The target was a VapC45 PIN like domain-containing protein from Bacteroidota.

Target sequence (possibly a single domain): MKIFTDENIPPHLAIGFNILQAPESKKTGIPIEVIHWPEYSTYSEKDEEWMPKVAALKSCMITQDYQIAKRKHEIEIFRKCGLGIFFIKGKNKKLQLTIWEMVEVLAKVWPELTNIAVNEKKPFGYEILYNGKIRKVTL

Starting minibinder: MTHEERVRRMDEIMLRYMEIMTRLQAVIRRTKDPEEKAALIRDKRAHMEAFGVILITSEGNVELAERLVREAEAYLERAEARQ

Predicted structure:
């Protein structure tokens, strides 16, 4: 299985978490790769284009773009293709996390995030909150 | 160092590193020799992997992160000089 990071997330985060995940995947025998989506696809793509591709790979996306959850067209694609999404929430409606804050939050939720990625039936949506909690979202 | 100062310092380092990697990617795109291009891709990947390990394992070790940024910057300068 693959866990992709959105183009708006620094590619270094995908590489760092992929390196740290590899021993756990070897121990459990469940392969999980963490990949920056633009490096995998070689394109910058609209939501309606990448979502079916990620879903066809039976994979998940980590994104900061919560607007996906508010757009009827994208929600319909999400449901139709059976996608799993994790949304990194900002500090509030106006403030996004800084890069290092994102690293810290992802590190806190990482075991639960990977458990959801492997075991939850698609489609699913989860919020990753600034306080380090992860919460299911109905899309 | 306080947590807030560590966050600020690591954010600055991350932004510098991302700029370096963006410029290195531009060198890769304009490199025509396939063997040289492949070497640049492998080296860029190695720098990103080393830096990624620091992000996750160092708990915000500013000194180590700054060292890896300087190493990547020196590599970029050499790669650009060959253009």

All structures and binding effects here came from computation rather than measurement.

Applied to the starting design, histidine in place of Tyr17 and leucine in place of Met48 were predicted to favor binding strongly. On the binder's first helix, Tyr17 had only packed against target His12, whereas histidine also hydrogen-bonded to it. On the second helix, Leu48 kept methionine's contacts with target His12 and Ile15 but gave up Pro11. Binder Arg45 gained packing on Ile15, and Leu55 lost its contact with His12. The hydrogen bond may have helped, though neither replacement was tested alone. Both were carried forward, making this mutant the incumbent.

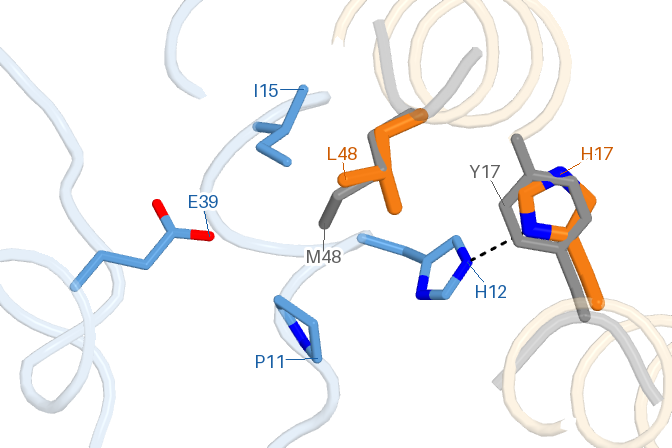
Histidine at 17 and leucine at 48 near target Pro11, His12, Ile15 and Glu39, with old side chains gray, new ones orange and target residues blue. Only one of the repeated predictions is pictured each time, with dashes for its possible hydrogen bonds; the text goes by what most predictions agree on, which may be fewer bonds.

With isoleucine in place of Glu49 and methionine in place of Leu55, the predicted result was a large loss of binding. These second-helix residues had rested on different target patches, Glu49 on Ile15 and Ile19, and Leu55 on Trp100 and Val103. The mutant had no reliable bound pose, so its contacts could not show which replacement hurt.

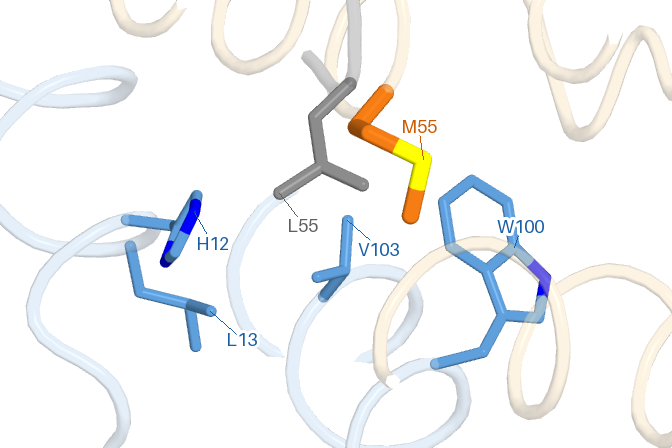
Methionine in place of Leu55, near target His12, Leu13, Trp100 and Val103.

The form with asparagine in place of Leu48 was modelled to grip the target far less tightly. Asparagine still touched target Ile15 and traded packing on His12 for a hydrogen bond. However, binder Arg45 and Glu49 both came off Ile15, and Arg45 lost its salt bridge to target Glu39. A polar amide seemed a poor substitute for leucine's hydrophobic bulk, even with that new bond.

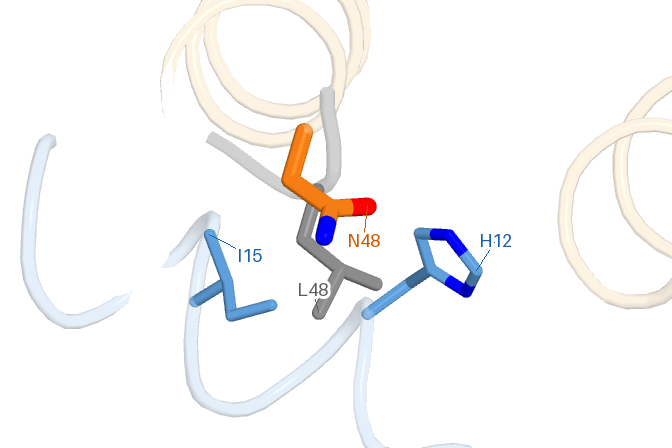
Asparagine in place of Leu48, beside target His12 and Ile15.

The mutant with valine in place of Leu48 and aspartate in place of Ile56 looked, in prediction, like a much worse binder than the incumbent. No dependable pose emerged. Ile56, on the second helix, had covered target Gly16, Phe17 and Leu20, a nonpolar surface where burying a carboxylate would probably be costly. Valine might also have fallen short of leucine's reach to target His12 and Ile15.

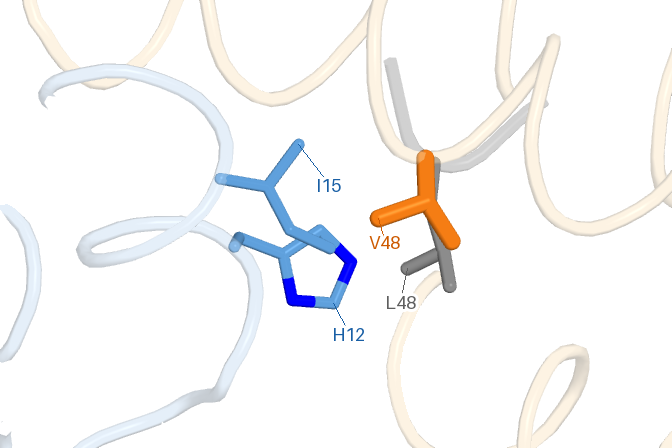
Valine in place of Leu48, overlaid on the incumbent's pose beside target His12 and Ile15.

The computed outcome for aspartate in place of Met18, compared with the incumbent, was a large loss. This first-helix methionine had lain against target Pro10 and His12, and the mutant could not be placed with confidence. A short, charged side chain presumably could not cover those rings as flexible, nonpolar methionine had.

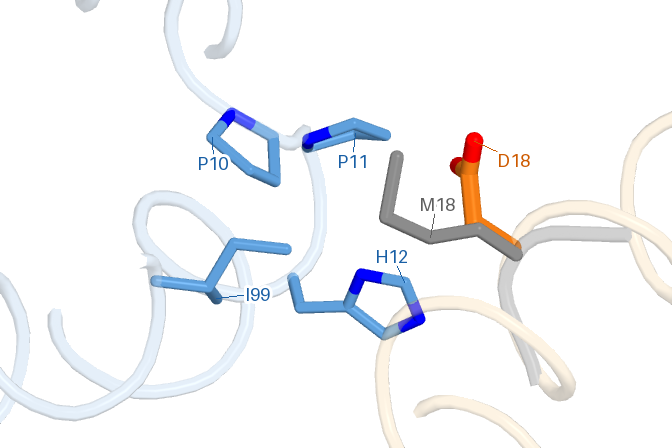
Aspartate in place of Met18, near target Pro10, Pro11, His12 and Ile99.

Serine in place of Met14 was predicted to disfavor binding strongly. From the first helix, methionine had reached both target His12 and Ile99, while serine touched only Ile99. Binder Val7 also lost target Glu101, although Ile56 picked up Val103. The small, polar side chain probably left this part of the interface underfilled.

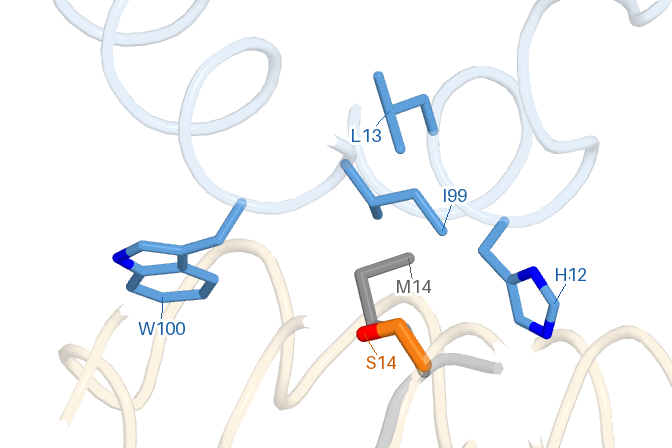
Serine in place of Met14, near target His12, Leu13, Ile99 and Trp100.

Giving the binder alanine in place of Leu15 and lysine in place of Glu49 brought a steep fall in predicted binding. Alanine gave up leucine's contact from the first helix to target Ile99, and lysine only grazed the Ile15 and Ile19 that glutamate had rested on. Binder Ile56 gained Ile19, but Arg45 lost both Ile15 and its salt bridge to Glu39. Packing thinned at both mutated sites, so either could have been responsible.

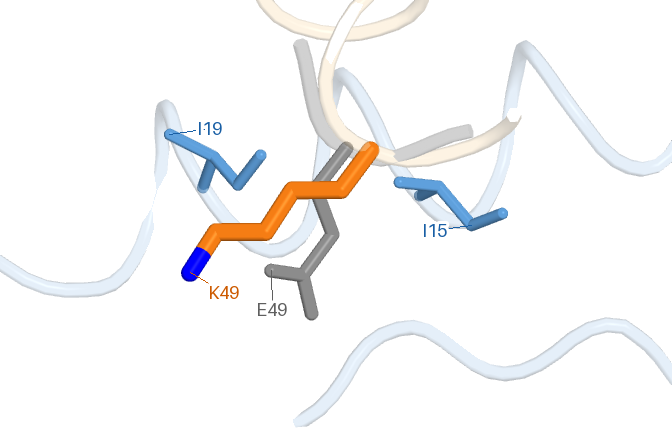
Lysine in place of Glu49, beside target Ile15 and Ile19.

The form carrying glutamate in place of Met18 was expected to hold the target much less tightly. Like the aspartate mutant, it yielded no trustworthy pose. Glutamate is closer to methionine in length, which suggested that the trouble beside target Pro10 and His12 was the charge or the missing hydrophobic surface, rather than reach alone.

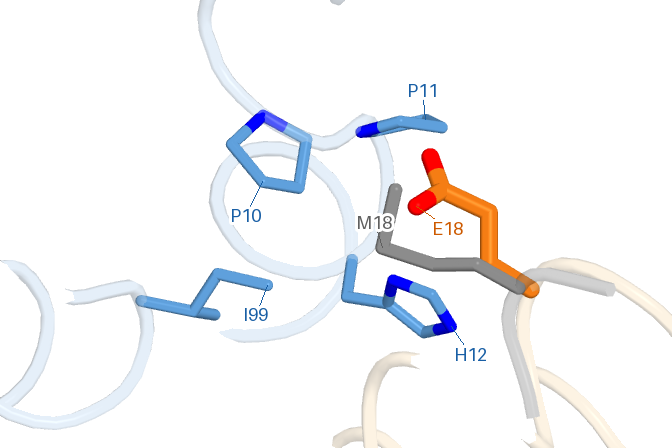
Glutamate in place of Met18, near target Pro10, Pro11, His12 and Ile99.

With lysine in place of Val7, the model looked like a far worse binder than the incumbent. Valine, early in the first helix, had packed on target Trp100 and Glu101. Lysine kept only Trp100 and formed no salt bridge with the nearby glutamates, while binder His3 lost its hydrogen bond to target Glu104. A compact nonpolar group apparently seated this end of the helix better.

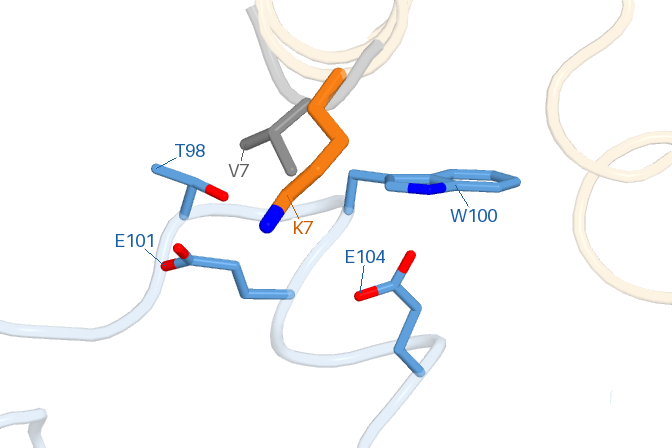
Lysine in place of Val7, near target Thr98, Trp100, Glu101 and Glu104.

For tryptophan in place of Val53 together with alanine in place of Glu59, the predicted outcome was a loss. The bigger side chain on the second helix packed on target Ile19 as valine had, finding no new partner. Residue 59, in the following loop, only brushed target Trp100 in either form. The contacts did not explain the decline.

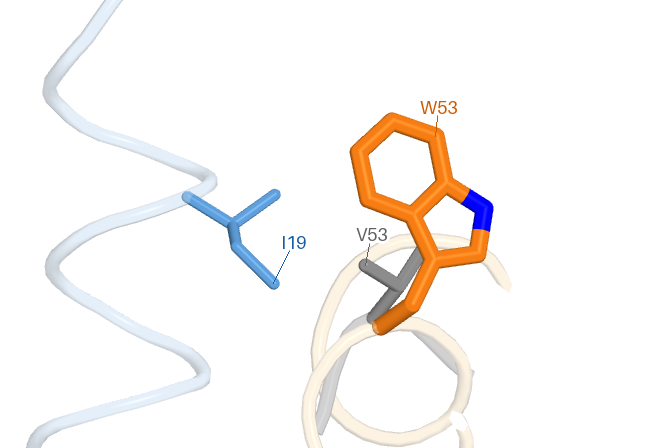
Tryptophan in place of Val53, beside target Ile19.

Applied to the incumbent, tyrosine in place of Phe51 and alanine in place of Leu55 heavily disfavored predicted binding. On the second helix, Phe51 had packed on target His12, and Leu55 on Trp100 and Val103. The mutant's pose was too uncertain to read. Alanine may have left a gap, or tyrosine's hydroxyl may have been hard to accommodate.

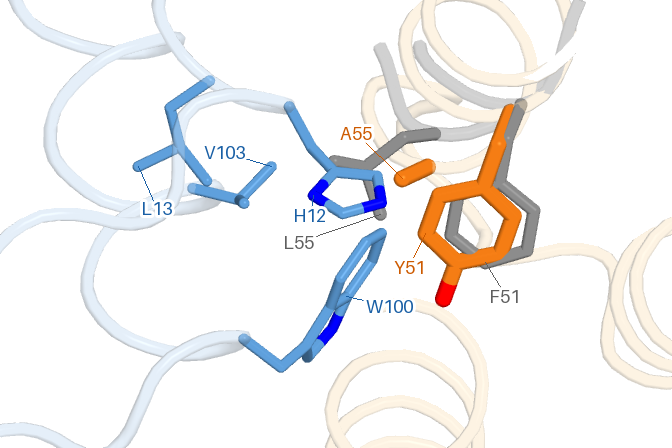
Tyrosine at 51 and alanine at 55, overlaid on the incumbent's pose near target His12, Leu13, Trp100 and Val103.

When the binder took on glutamate in place of Leu48 and valine in place of Ile56, the computed result was a large loss of binding, with no convincing pose. Glutamate would have brought charge against target His12 and Ile15, and valine would have offered less cover for Gly16, Phe17 and Leu20. The first idea agreed with the asparagine result, but the two effects could not be separated.

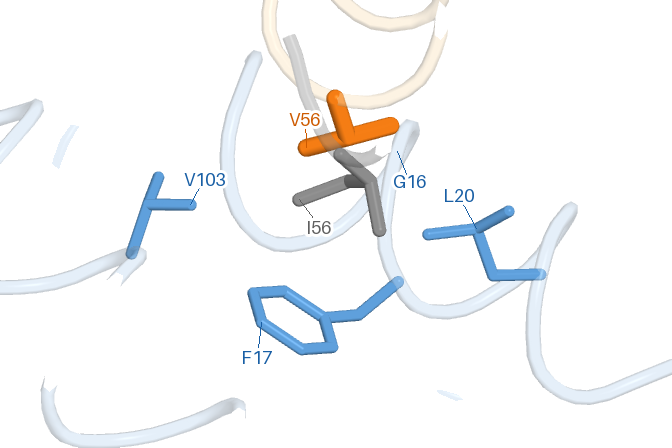
Valine in place of Ile56, near target Gly16, Phe17, Leu20 and Val103.

The form with glutamate in place of Arg45 was predicted to grip far more weakly. This second-helix arginine had both packed on target Ile15 and paired with Glu39. Glutamate made no lasting target contact, and binder Glu49 also slipped off Ile15. Reversing the charge probably turned an attraction to Glu39 into a repulsion.

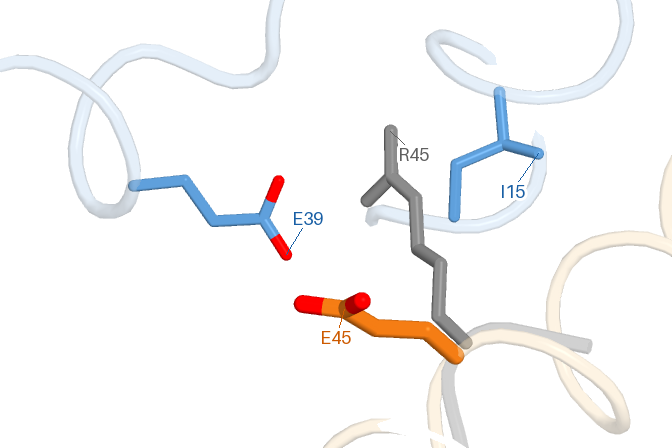
Glutamate in place of Arg45, near target Ile15 and Glu39.

The mutant with glutamine in place of Glu59 looked like a far better binder than the incumbent in the prediction. The loop residue still only brushed target Trp100, while binder Thr57 gained packing on Leu20 and Leu55 lost Val103. Those shifts hardly explained so large a gain. Shedding a negative charge may have helped, but alanine had also removed it, alongside Trp53, in a mutant that lost ground. Gln59 joined His17 and Leu48 in the new incumbent.

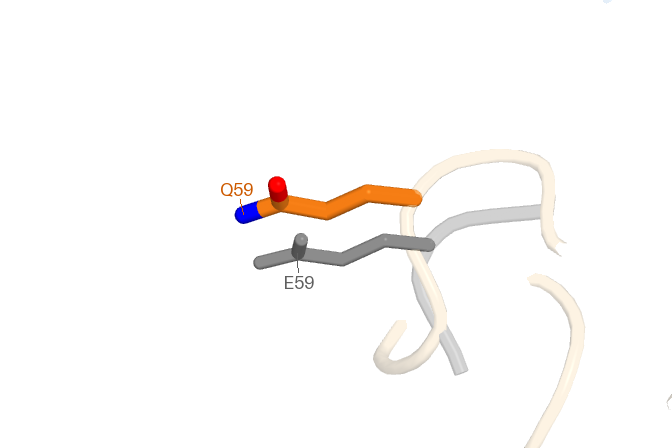
Glutamine in place of Glu59, with no target residue near enough to be drawn.

Against that incumbent, the modelled outcome for leucine in place of Gly60 was a large loss. Leucine packed on target Trp100, which the loop glycine had scarcely reached, and binder Leu55 regained Val103. But the first helix loosened, with His3 losing its hydrogen bond to target Glu104, Val7 losing Glu101, and Met10 losing Trp100. Leucine may have crowded that helix aside, or the loop may have needed glycine's backbone freedom.

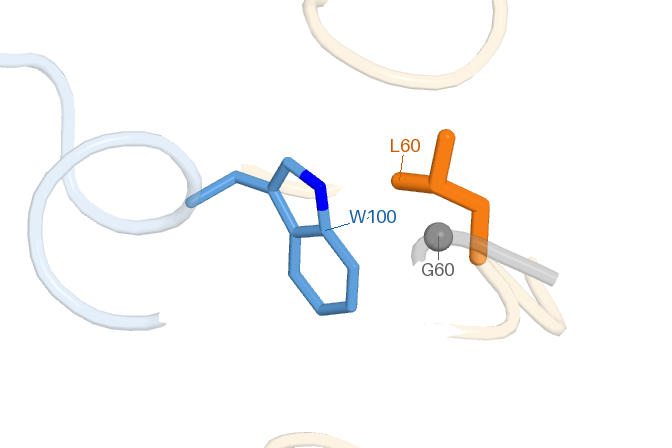
Leucine in place of Gly60, beside target Trp100.

Phenylalanine in place of Leu15 and alanine in place of Glu63 were together predicted to disfavor binding. The ring packed on target Ile99 just as leucine had, and residue 63, on the third helix, had no persistent target contact before or after. The contacts offered no clear cause.

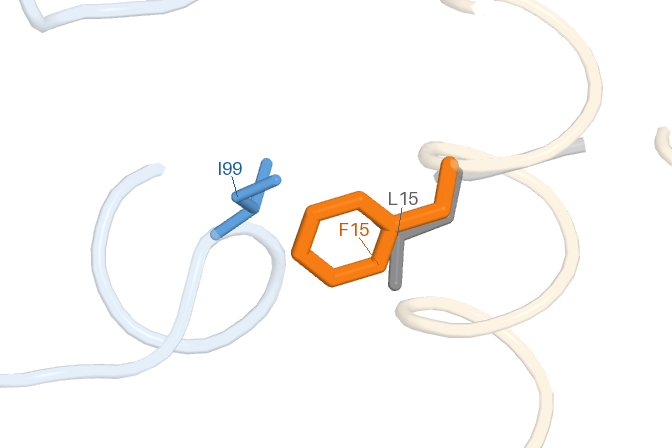
Phenylalanine in place of Leu15, from the mutant with Ala63, beside target Ile99.

Pairing phenylalanine in place of Leu15 with alanine in place of Thr22 resulted in a loss of predicted binding. Phenylalanine again met only target Ile99, and residue 22, on the first helix, made no steady contact either way. Since both mutants shared Phe15, a poorer fit of the ring was the likeliest explanation, though it was never tested alone.

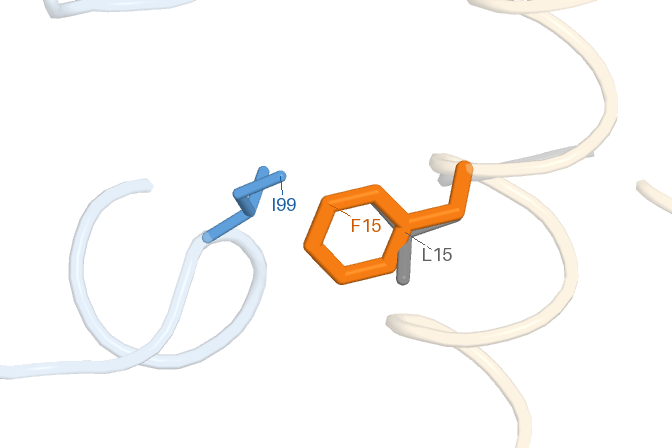
Phenylalanine in place of Leu15, from the mutant with Ala22, beside target Ile99.

The best design overall carried His17, Leu48 and Gln59. It was predicted to bind far better than the start, with a confidently modelled interface.

Final sequence: MTHEERVRRMDEIMLRHMEIMTRLQAVIRRTKDPEEKAALIRDKRAHLEAFGVILITSQGNVELAERLVREAEAYLERAEARQ

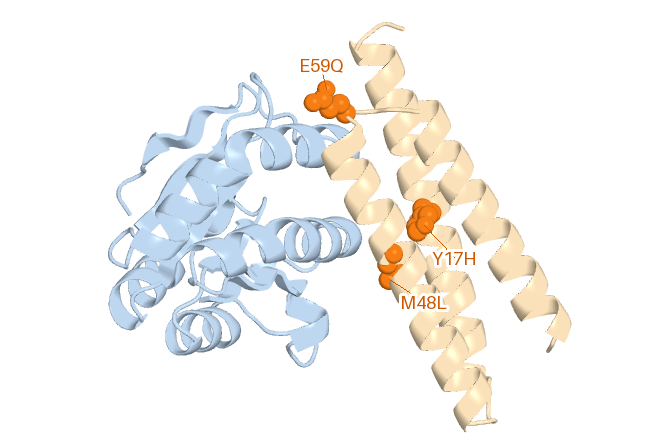
The whole final complex, with the target pale blue, the binder pale orange and side chains that differ from the start as orange spheres.

For this target, the predictions favored a mostly nonpolar face across two helices. On the first, that meant compact Val7 against target Trp100 and Glu101, Leu15 against Ile99, and methionines at 14 and 18 around Pro10, His12 and Ile99. On the second, it meant Leu48 against target His12 and Ile15, with Phe51 on His12, Leu55 on Trp100, and Ile56 over Gly16, Phe17 and Leu20, although those last three were only changed in double mutants.

The favored polar partners were binder Arg45 for target Glu39 and His17, introduced with Leu48, for His12. Binder His3 hydrogen-bonded to target Glu104, Asp11 bonded to Thr98 and the backbone of Ile99 and Trp100, and Met10 packed on Trp100, but none of these was varied. The loop did best with glutamine at 59 and glycine at 60.

The predictions argued against charged or small polar groups at binder positions 7, 14, 18 and 48, an acid at 45, and bulk at 60. Larger aromatics at 15 and 53 showed no benefit in the combinations tried, and a new hydrogen bond or packing contact did not pay when neighboring contacts were lost.